Mutating a minibinder against a Nitratireductor HEAT repeat protein

The target is a HEAT repeat domain-containing protein from Nitratireductor.

Target sequence: MAADALRRRLATGARGEIANATEIAREVIDHPGLLLPLIDGLEDDDPTVVAHAAHAAMQVSLDRIDYFDEMADRLIAILREGAAWELGEQLPKILARLRLTGRQAEELTDILAAKLDDRSNIAAASALSALVDLAGKGLVPAERIRALHQTALDSSRKALSARARRLTKLVQRLA

Starting binder sequence: MSLLEIYKKFKGYSAEELRKKNPNFDEEVKKQFKEYLREEYEEHKEQLPDYDPEELEDFIDERVEMIFEDFVEKLDEKYSR

Predicted structure:
Amino acid sequence: MAADALRRRLATGARGEIANATEIAREVIDHPGLLLPLIDGLEDDDPTVVAHAAHAAMQVSLDRIDYFDEMADRLIAILREGAAWELGEQLPKILARLRLTGRQAEELTDILAAKLDDRSNIAAASALSALVDLAGKGLVPAERIRALHQTALDSSRKALSARARRLTKLVQRLA
Amino acid sequence: MSLLEIYKKFKGYSAEELRKKNPNFDEEVKKQFKEYLREEYEEHKEQLPDYDPEELEDFIDERVEMIFEDFVEKLDEKYSR
């Protein structure tokens, strides 16, 4: 599948539909040369393309996180600068599983801490989970995560406080 | 019914026009979006492991609002006078 054909498939369907992205993810897993066009989709002007690319990239990463080994800086920049809520929902799930340098982890942590106030409850929940994962790797000071976790537990946003409760055991186990 | 099929039912009309014809338009469309998202999650749950069942209803409610806003913006972009 050529890059232009991939973009046209990403543009197909409604922004909220996930099933098309699932099919695209399978093709990218089988044909790694399609990864770069998929990641280019995360920066597309069409929000539908961005949304479907974010879902597909996250699903590719469930099977082949190794495909993303050299993309940390690019994905961090996309998360910082992109307007689509799907980026904040999906990219933290990928980034928290990458091998990050200390600089990359520090930059990502600042972005994720800000995303706890994101309009999307899913993006806020994804940010909290990613922060806890980073702390579990020793990349974020445990005290910072305990403070952010406590704030999330006390949040009036039900989805965020529910996610915080689910993460409590992991937070308690931090050094 | 897919979200695209729901969108096609309203092709050719701005949101303003649809709301004038049906004061309950927003509520009825959001209900259809919600039914779709519940089915989508169940059908693809092996590909969406991040969602906890206890969190899911609140996530769906918020996603319905965001998708509905996007839908209305697209209708008005295409069909407003």

All structures and effects on binding described here are computed predictions, with no experimental measurements behind them.

1. What do L4S and E62D do to the starting binder? They are predicted to strengthen binding. In the binder's first helix, Ser4 keeps the backbone hydrogen bond that leucine makes to target Glu17, and its hydroxyl adds bonds to Glu17 and the backbone of target Ala14. In the fourth helix, Asp62 still bonds to target Asn121 but no longer rests against Ser120. The serine's new bonds are a plausible cause, though neither mutation is tested alone. This variant becomes the baseline, on which further mutations are made and judged.

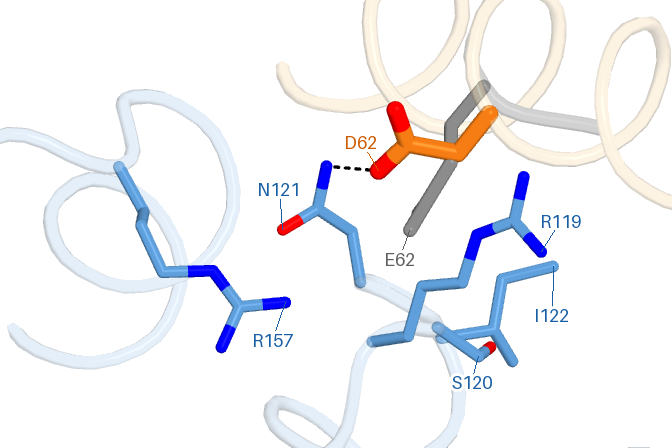
E62D, with the old side chain in gray, the new one in orange, and target residues including Ser120, Asn121 and Ile122 in blue. Dashes in these pictures mark polar contacts in a single prediction; the discussion ignores those that don't recur across predictions.

2. How does the baseline respond to E55K and D58E, both in the fourth helix? The modelled interaction gets much weaker. Binder Glu55 forms salt bridges with target Arg163 and Arg166, whereas lysine finds no lasting partner and is probably repelled by them. Binder Glu58 also lacks the aspartate's hydrogen bond to the backbone of target Ala159. Neither mutation is kept.

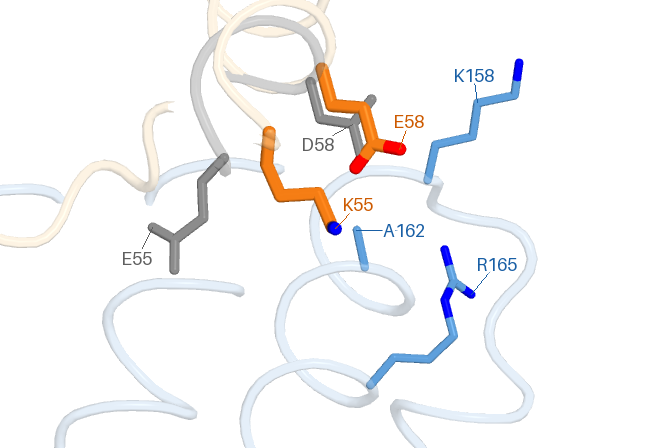
E55K and D58E near target Lys158, Ala162 and Arg165, with the old binder overlaid on the new pose.

3. What follows from D52N, E55A, E69Y and D70N? The result is a large predicted loss, and the baseline stays. The variant cannot be placed reliably on the target, so its contacts are unknown. In the baseline, binder Glu55 pairs with target Arg163 and Arg166, Glu69 with target Arg119, and Asp70 with target Arg15. Removing so much negative charge probably leaves a poor match for this arginine-rich surface.

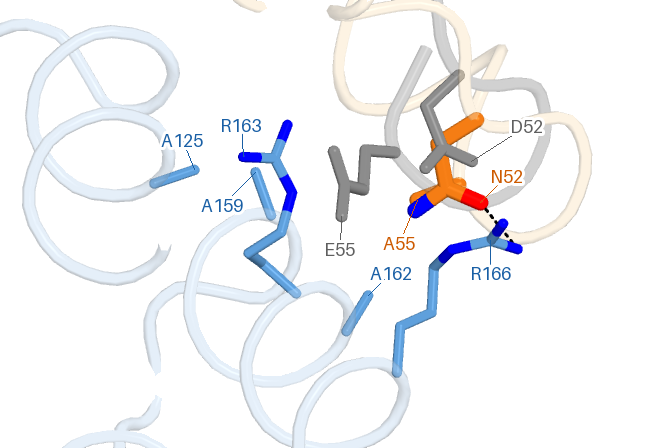
E55A and D52N, with target Ala162, Arg163 and Arg166.

4. What happens with Y36L and E55D? The pair is predicted to weaken binding and is dropped. In the binder's third helix, Leu36 loses the tyrosine's contact with target Glu17. Binder Asp55 keeps a salt bridge to target Arg166 but lets go of Arg163. Aspartate is one carbon shorter than glutamate, so reach may matter here as well as charge.

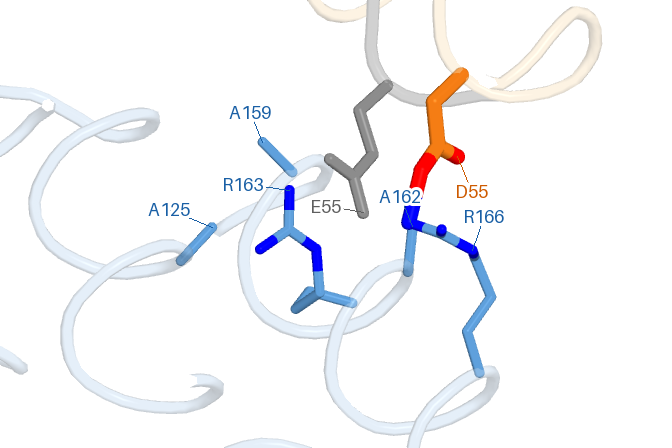
E55D beside target Ala159, Arg163 and Arg166.

5. How do E40Y, D52G, D58F and D62E fare together? Predicted binding is about the same. Binder Tyr40 preserves a hydrogen bond to the backbone of target Ile18, and Phe58 trades a hydrogen bond for packing against target Lys158 and Ala159. Binder Glu62 bonds more widely, from target Ser120 to Ile122. These additions may be offset as binder Gly52 nearly loses touch with target Arg166 and Glu69 loses its salt bridge to target Arg119. The baseline is unchanged.

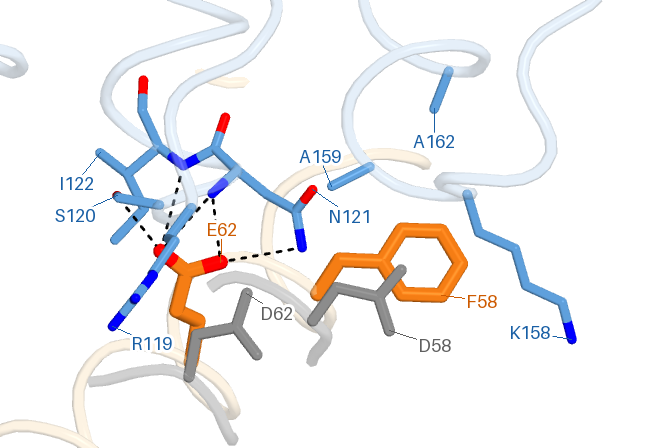
D62E and D58F, with target Ser120, Asn121, Ile122, Lys158 and Ala159.

6. What is the effect of S2T and D58L? They are predicted to stabilize the complex, and both enter the baseline. Binder Thr2, like the serine before it, only grazes target Glu17. Binder Leu58 gives up the aspartate's hydrogen bond and lies against target Lys158 and Ala159, while binder Asp62 gains a bond to the backbone of target Ile122. Leucine may suit the alanine methyl group and the lysine's hydrocarbon stem, although its effect is not separated from that of S2T.

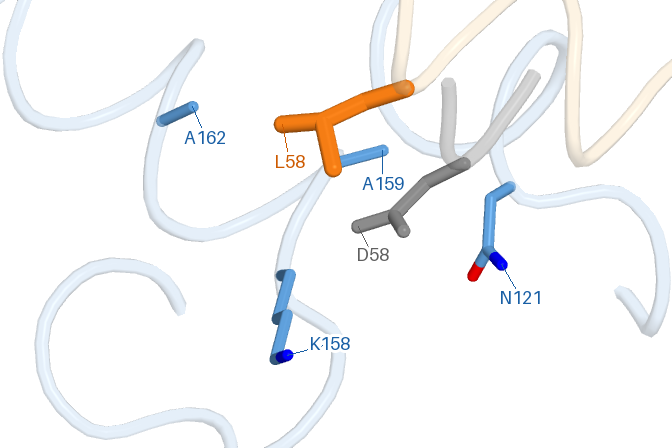
D58L next to target Lys158, Ala159 and Ala162.

7. What comes of two glutamines in the fourth helix, L58Q and D70Q? They are predicted to diminish binding sharply. Binder Gln58 still touches target Ala159 but not Lys158. Binder Gln70, having no charge, cannot replace the aspartate's salt bridge to target Arg15. Lost packing and lost charge pairing could both contribute, and the variant is set aside.

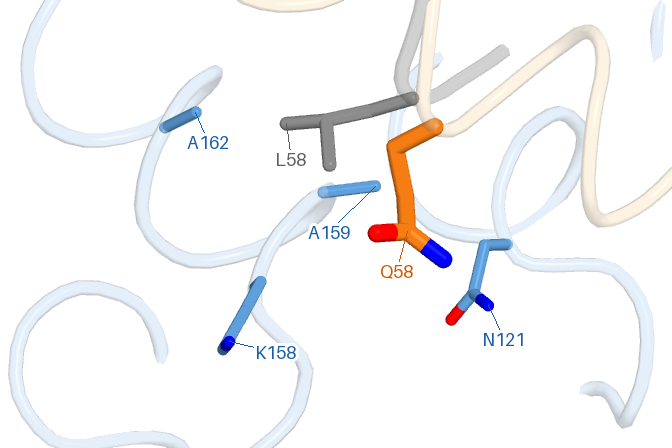
L58Q among target Asn121, Lys158, Ala159 and Ala162.

8. Do Q47A and D52E, in the loop before the fourth helix, change anything? The modelled interaction is essentially unchanged. Binder Ala47 keeps the glutamine's contact with target Gln59 but leaves Thr22. Binder Glu52 rests on target Arg166 without the aspartate's salt bridge, and binder Asp50 takes up a bridge to that arginine, which may compensate. The mutations are not carried forward.

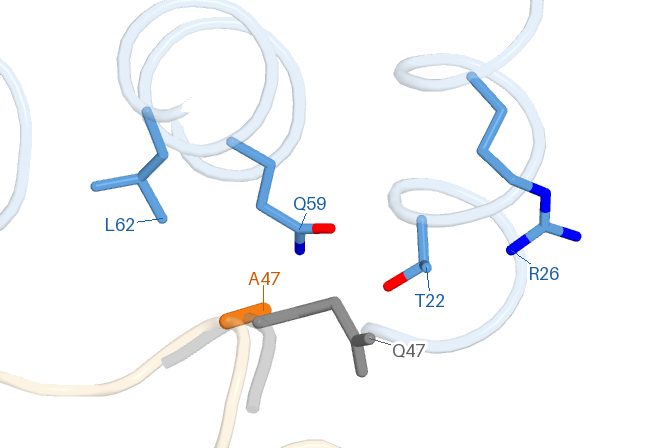
Q47A, with target Thr22, Arg26, Gln59 and Leu62.

9. Where do Y36W, L48E, D50A and E55L lead? They bring a large predicted loss. Binder Ala50 gives up the salt bridge to target Lys93, although Glu48 forms one in place of the leucine's packing on target Ile18. Binder Leu55 touches target Ala162 and Arg163 but cannot pair with the charge of Arg163 or Arg166. Since binder Trp36 still contacts target Glu17, the changes in the loop and at position 55 seem the likelier causes. The baseline stands.

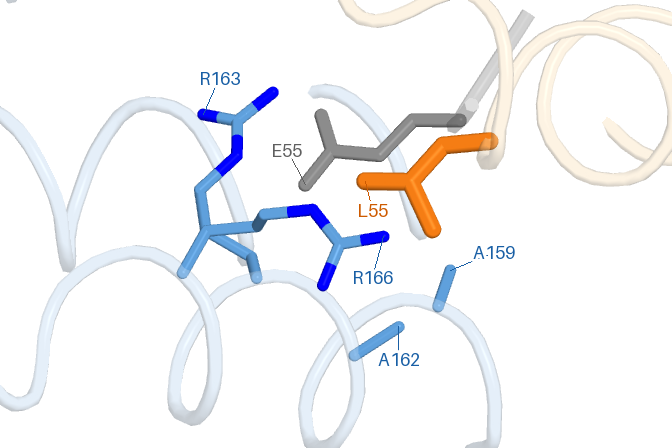
E55L near target Ala162, Arg163 and Arg166.

10. What about L3I, Q47A, L58Y and R63K? Predicted binding holds roughly level, and none is adopted. Binder Ile3 reproduces the leucine's contacts, Ala47 makes only glancing ones, and Tyr58 extends the packing on target Lys158 and Ala159 to Ala162. In the fourth helix, Lys63 loses the arginine's hydrogen bond to target His55 but retains the salt bridge to target Glu89 and the packing on Trp85 and Ile122. Either long, positive side chain appears to serve there.

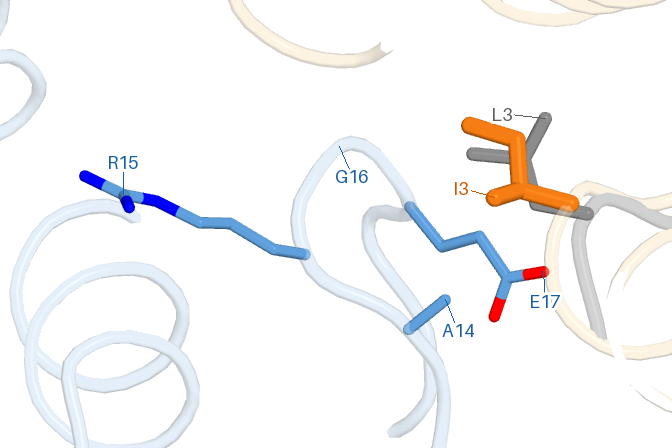
L3I alongside target Ala14, Arg15, Gly16 and Glu17.

11. How does the complex respond to Y36K and E55L? The modelled interaction gets weaker, so the baseline is retained. Binder Lys36 loses the tyrosine's packing against target Glu17 and forms no steady salt bridge with it, despite their opposite charges. Binder Leu55 touches only target Ala162, giving up the bridges to Arg163 and Arg166. This again suggests that nonpolar contact is a poor substitute for the glutamate.

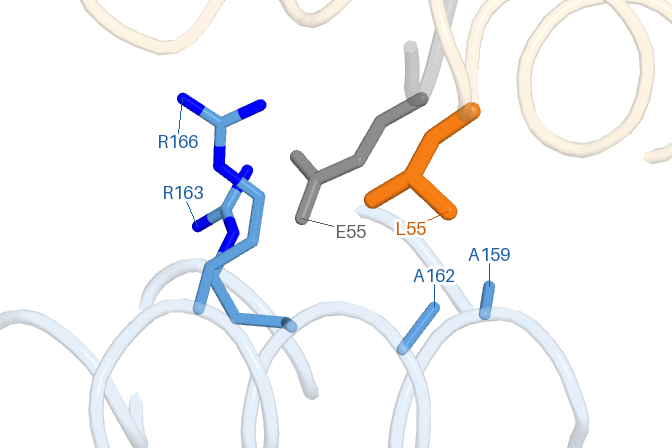
E55L, with target Ala159, Ala162, Arg163 and Arg166.

12. What do Y7R, P49R, Y51F and R63E do? They are predicted to destabilize the complex severely. The new arginines at binder positions 7 and 49 lose the packing on target Ala14 and Leu62, respectively. Binder Glu63 loses the arginine's contacts with target His55, Trp85, Glu89 and Ile122, plausibly because it now carries the same charge as Glu89. Fresh packing by binder Phe51 on target Glu89 and Ile122 does not make up the difference, and the variant is discarded.

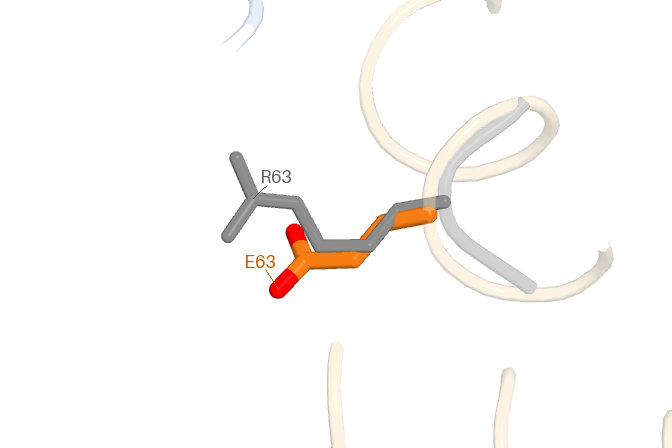
R63E, with the old binder overlaid on the new pose.

13. What results from L3T, E55N, M66Y and E69Y? Binding is predicted to weaken greatly. Binder Thr3 adds a hydrogen bond to target Glu17 but lacks the leucine's packing on Ala14, Gly16 and Glu17. Neutral Asn55 in the binder loses the salt bridges to target Arg163 and Arg166. Binder Tyr66 still rests on target Trp85, and Tyr69 forfeits only a marginal contact, so positions 3 and 55 are the more likely sources. Nothing is carried forward.

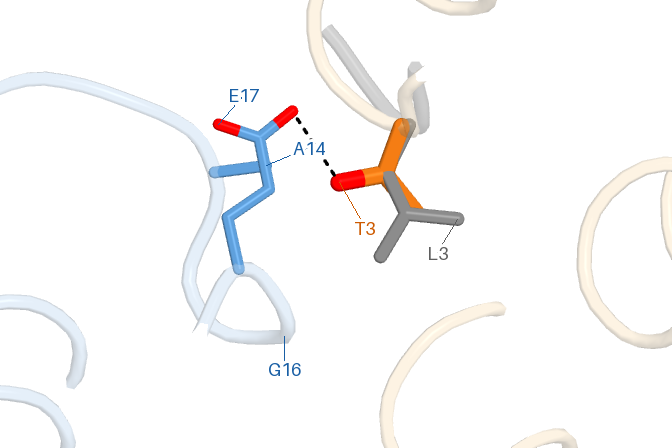
L3T beside target Ala14, Gly16 and Glu17.

14. How do L3I, L37Y, L48F and D52A affect the baseline? They are predicted to boost binding, and all four are kept. In the third helix, Tyr37 packs against target Gly16 and bonds to its backbone, where leucine hardly reaches. Binder Ile3 keeps the backbone bond to target Glu17, Phe48 stays on target Ile18, and Ala52 touches target Arg166 without the former salt bridge. Elsewhere, binder Gln47, Asp50 and Asp62 gain hydrogen bonds while Glu40 loses its own, so the benefit may be spread across the interface.

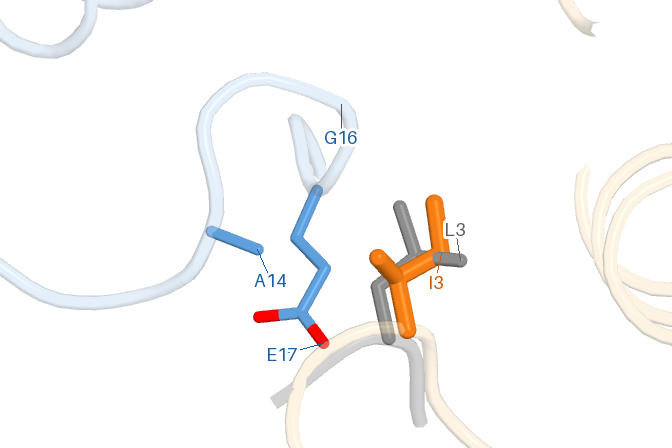
L3I, with target Ala14, Gly16 and Glu17.

15. What happens with T2N, D62R, E69N and D70Q? The predicted loss is large, and the baseline remains. No dependable bound arrangement emerges, so only the old contacts offer clues. Binder Asp62 hydrogen-bonds to target Ser120, Asn121 and Ile122, a site that a bulky, positive arginine probably fits poorly. The mutations also remove the binder charges that pair with target Arg119 and Arg15.

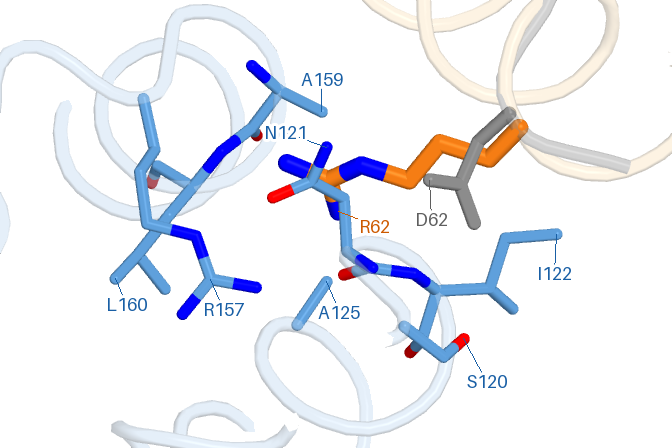
D62R near target Ser120, Asn121 and Ile122, with the variant overlaid on the earlier design's pose.

16. How do E46P, D50Y, E55D and E69L fare? They are predicted to diminish binding and are left behind. Binder Tyr50 lies against target Ser129 and Arg163 but lacks the aspartate's salt bridges to Lys93 and Arg163. Binder Asp55 again reaches only target Arg166, and Leu69 loses the bridge to target Arg119. Binder position 46 is peripheral either way. A new bridge from binder Glu54 to target Arg166 apparently cannot offset the lost charge pairs.

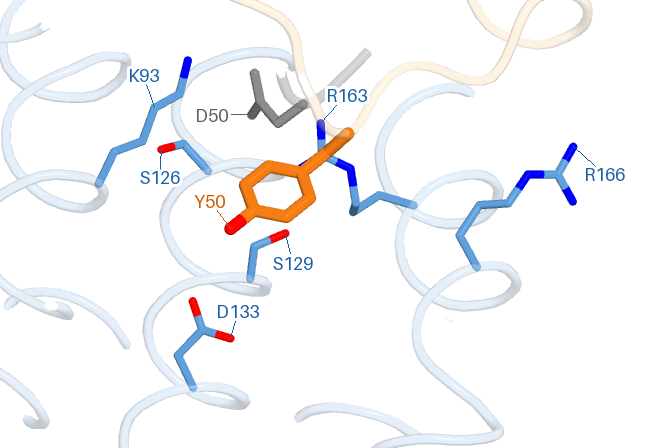
D50Y among target Lys93, Ser129, Arg163 and Arg166.

17. What comes of Y37H, Q47A, F59L and S80A? There is a predicted gain, and this variant becomes the baseline. Binder His37 loses the hydrogen bond to target Gly16, and Ala47 the one to target Thr22. In the fourth helix, Leu59 keeps only target Ile122 from the phenylalanine's broader packing, while binder position 80 has no steady contact before or after. Binder Glu40 and His44 do regain their hold on target Ile18, but the contacts do not readily explain the gain.

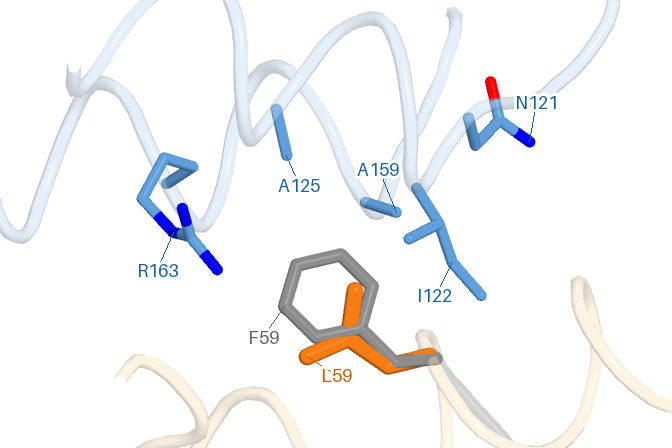
F59L, with target Ile122, Ala125, Ala159 and Arg163.

18. What is the effect of F48L, E55D, L58E and L59F? The modelled interaction gets far weaker, and the variant is not kept. Binder Leu48 only skims target Ile18, and Asp55 this time bridges to neither target Arg163 nor Arg166. Binder Glu58 keeps the packing on target Lys158 and Ala159, and Phe59 adds contact with target Ala125. The lost contacts point toward positions 48 and 55, though the four mutations cannot be disentangled.

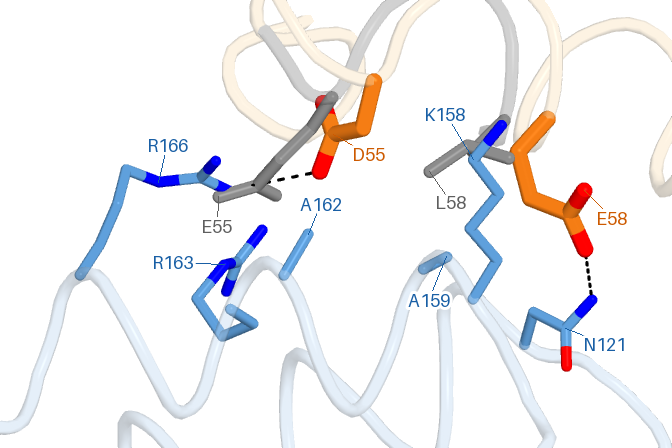
L58E and E55D near target Lys158, Ala159, Arg163 and Arg166.

The best design overall is variant 17, which is predicted to bind far more strongly than the starting binder. It carries S2T, L3I, L4S, L37H, Q47A, L48F, D52A, D58L, F59L, E62D and S80A, and its interface is modelled with confidence.

Final binder sequence: MTISEIYKKFKGYSAEELRKKNPNFDEEVKKQFKEYHREEYEEHKEAFPDYAPEELELLIDDRVEMIFEDFVEKLDEKYAR

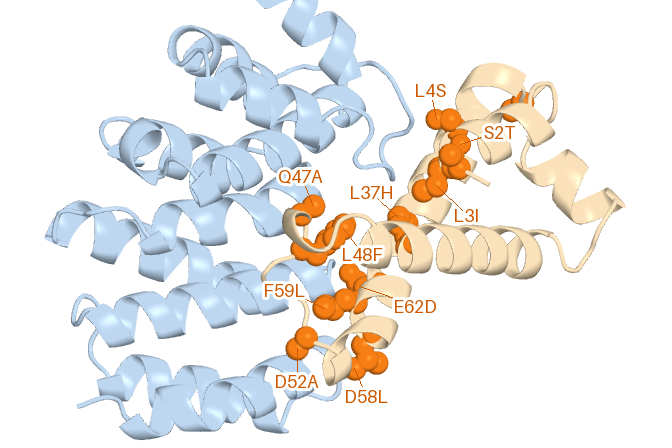
The whole final complex, with the target in pale blue, the binder in pale orange, and side chains that differ from the start as orange spheres.

What does this target want from a binder? Because every variant combines mutations, the preferences at single positions are inferences. Most consistently, the predictions favor acidic side chains facing the target's arginines and its Lys93. Binder Glu55 has the charge and length to span target Arg163 and Arg166, and every variant that replaces it, even with aspartate, shows a predicted loss. Binder Asp50 pairs with target Lys93 and Arg163, Asp70 with target Arg15, and Glu69, less steadily, with target Arg119. Binder position 62 accepts aspartate or glutamate for hydrogen bonding around target Asn121. Position 63 favors the opposite charge, with arginine or lysine lying along target Trp85 and Ile122 and pairing with Glu89.

Around these charges, the predictions favor leucine or isoleucine at binder position 3, serine at 4 and an aromatic ring at 36, all against the target loop from Ala14 to Glu17. They also favor a hydrophobic residue at 48 for target Ile18, leucine or an aromatic residue at 58 for target Lys158 and Ala159, and a hydrophobic residue at 59 for target Ile122, where leucine is enough. Binder positions 47 and 52 tolerate alanine. The changes the predictions argue against are shortening or neutralizing Glu55, removing the acids at 50 and 70, and reversing the charge at 55, 62 or 63.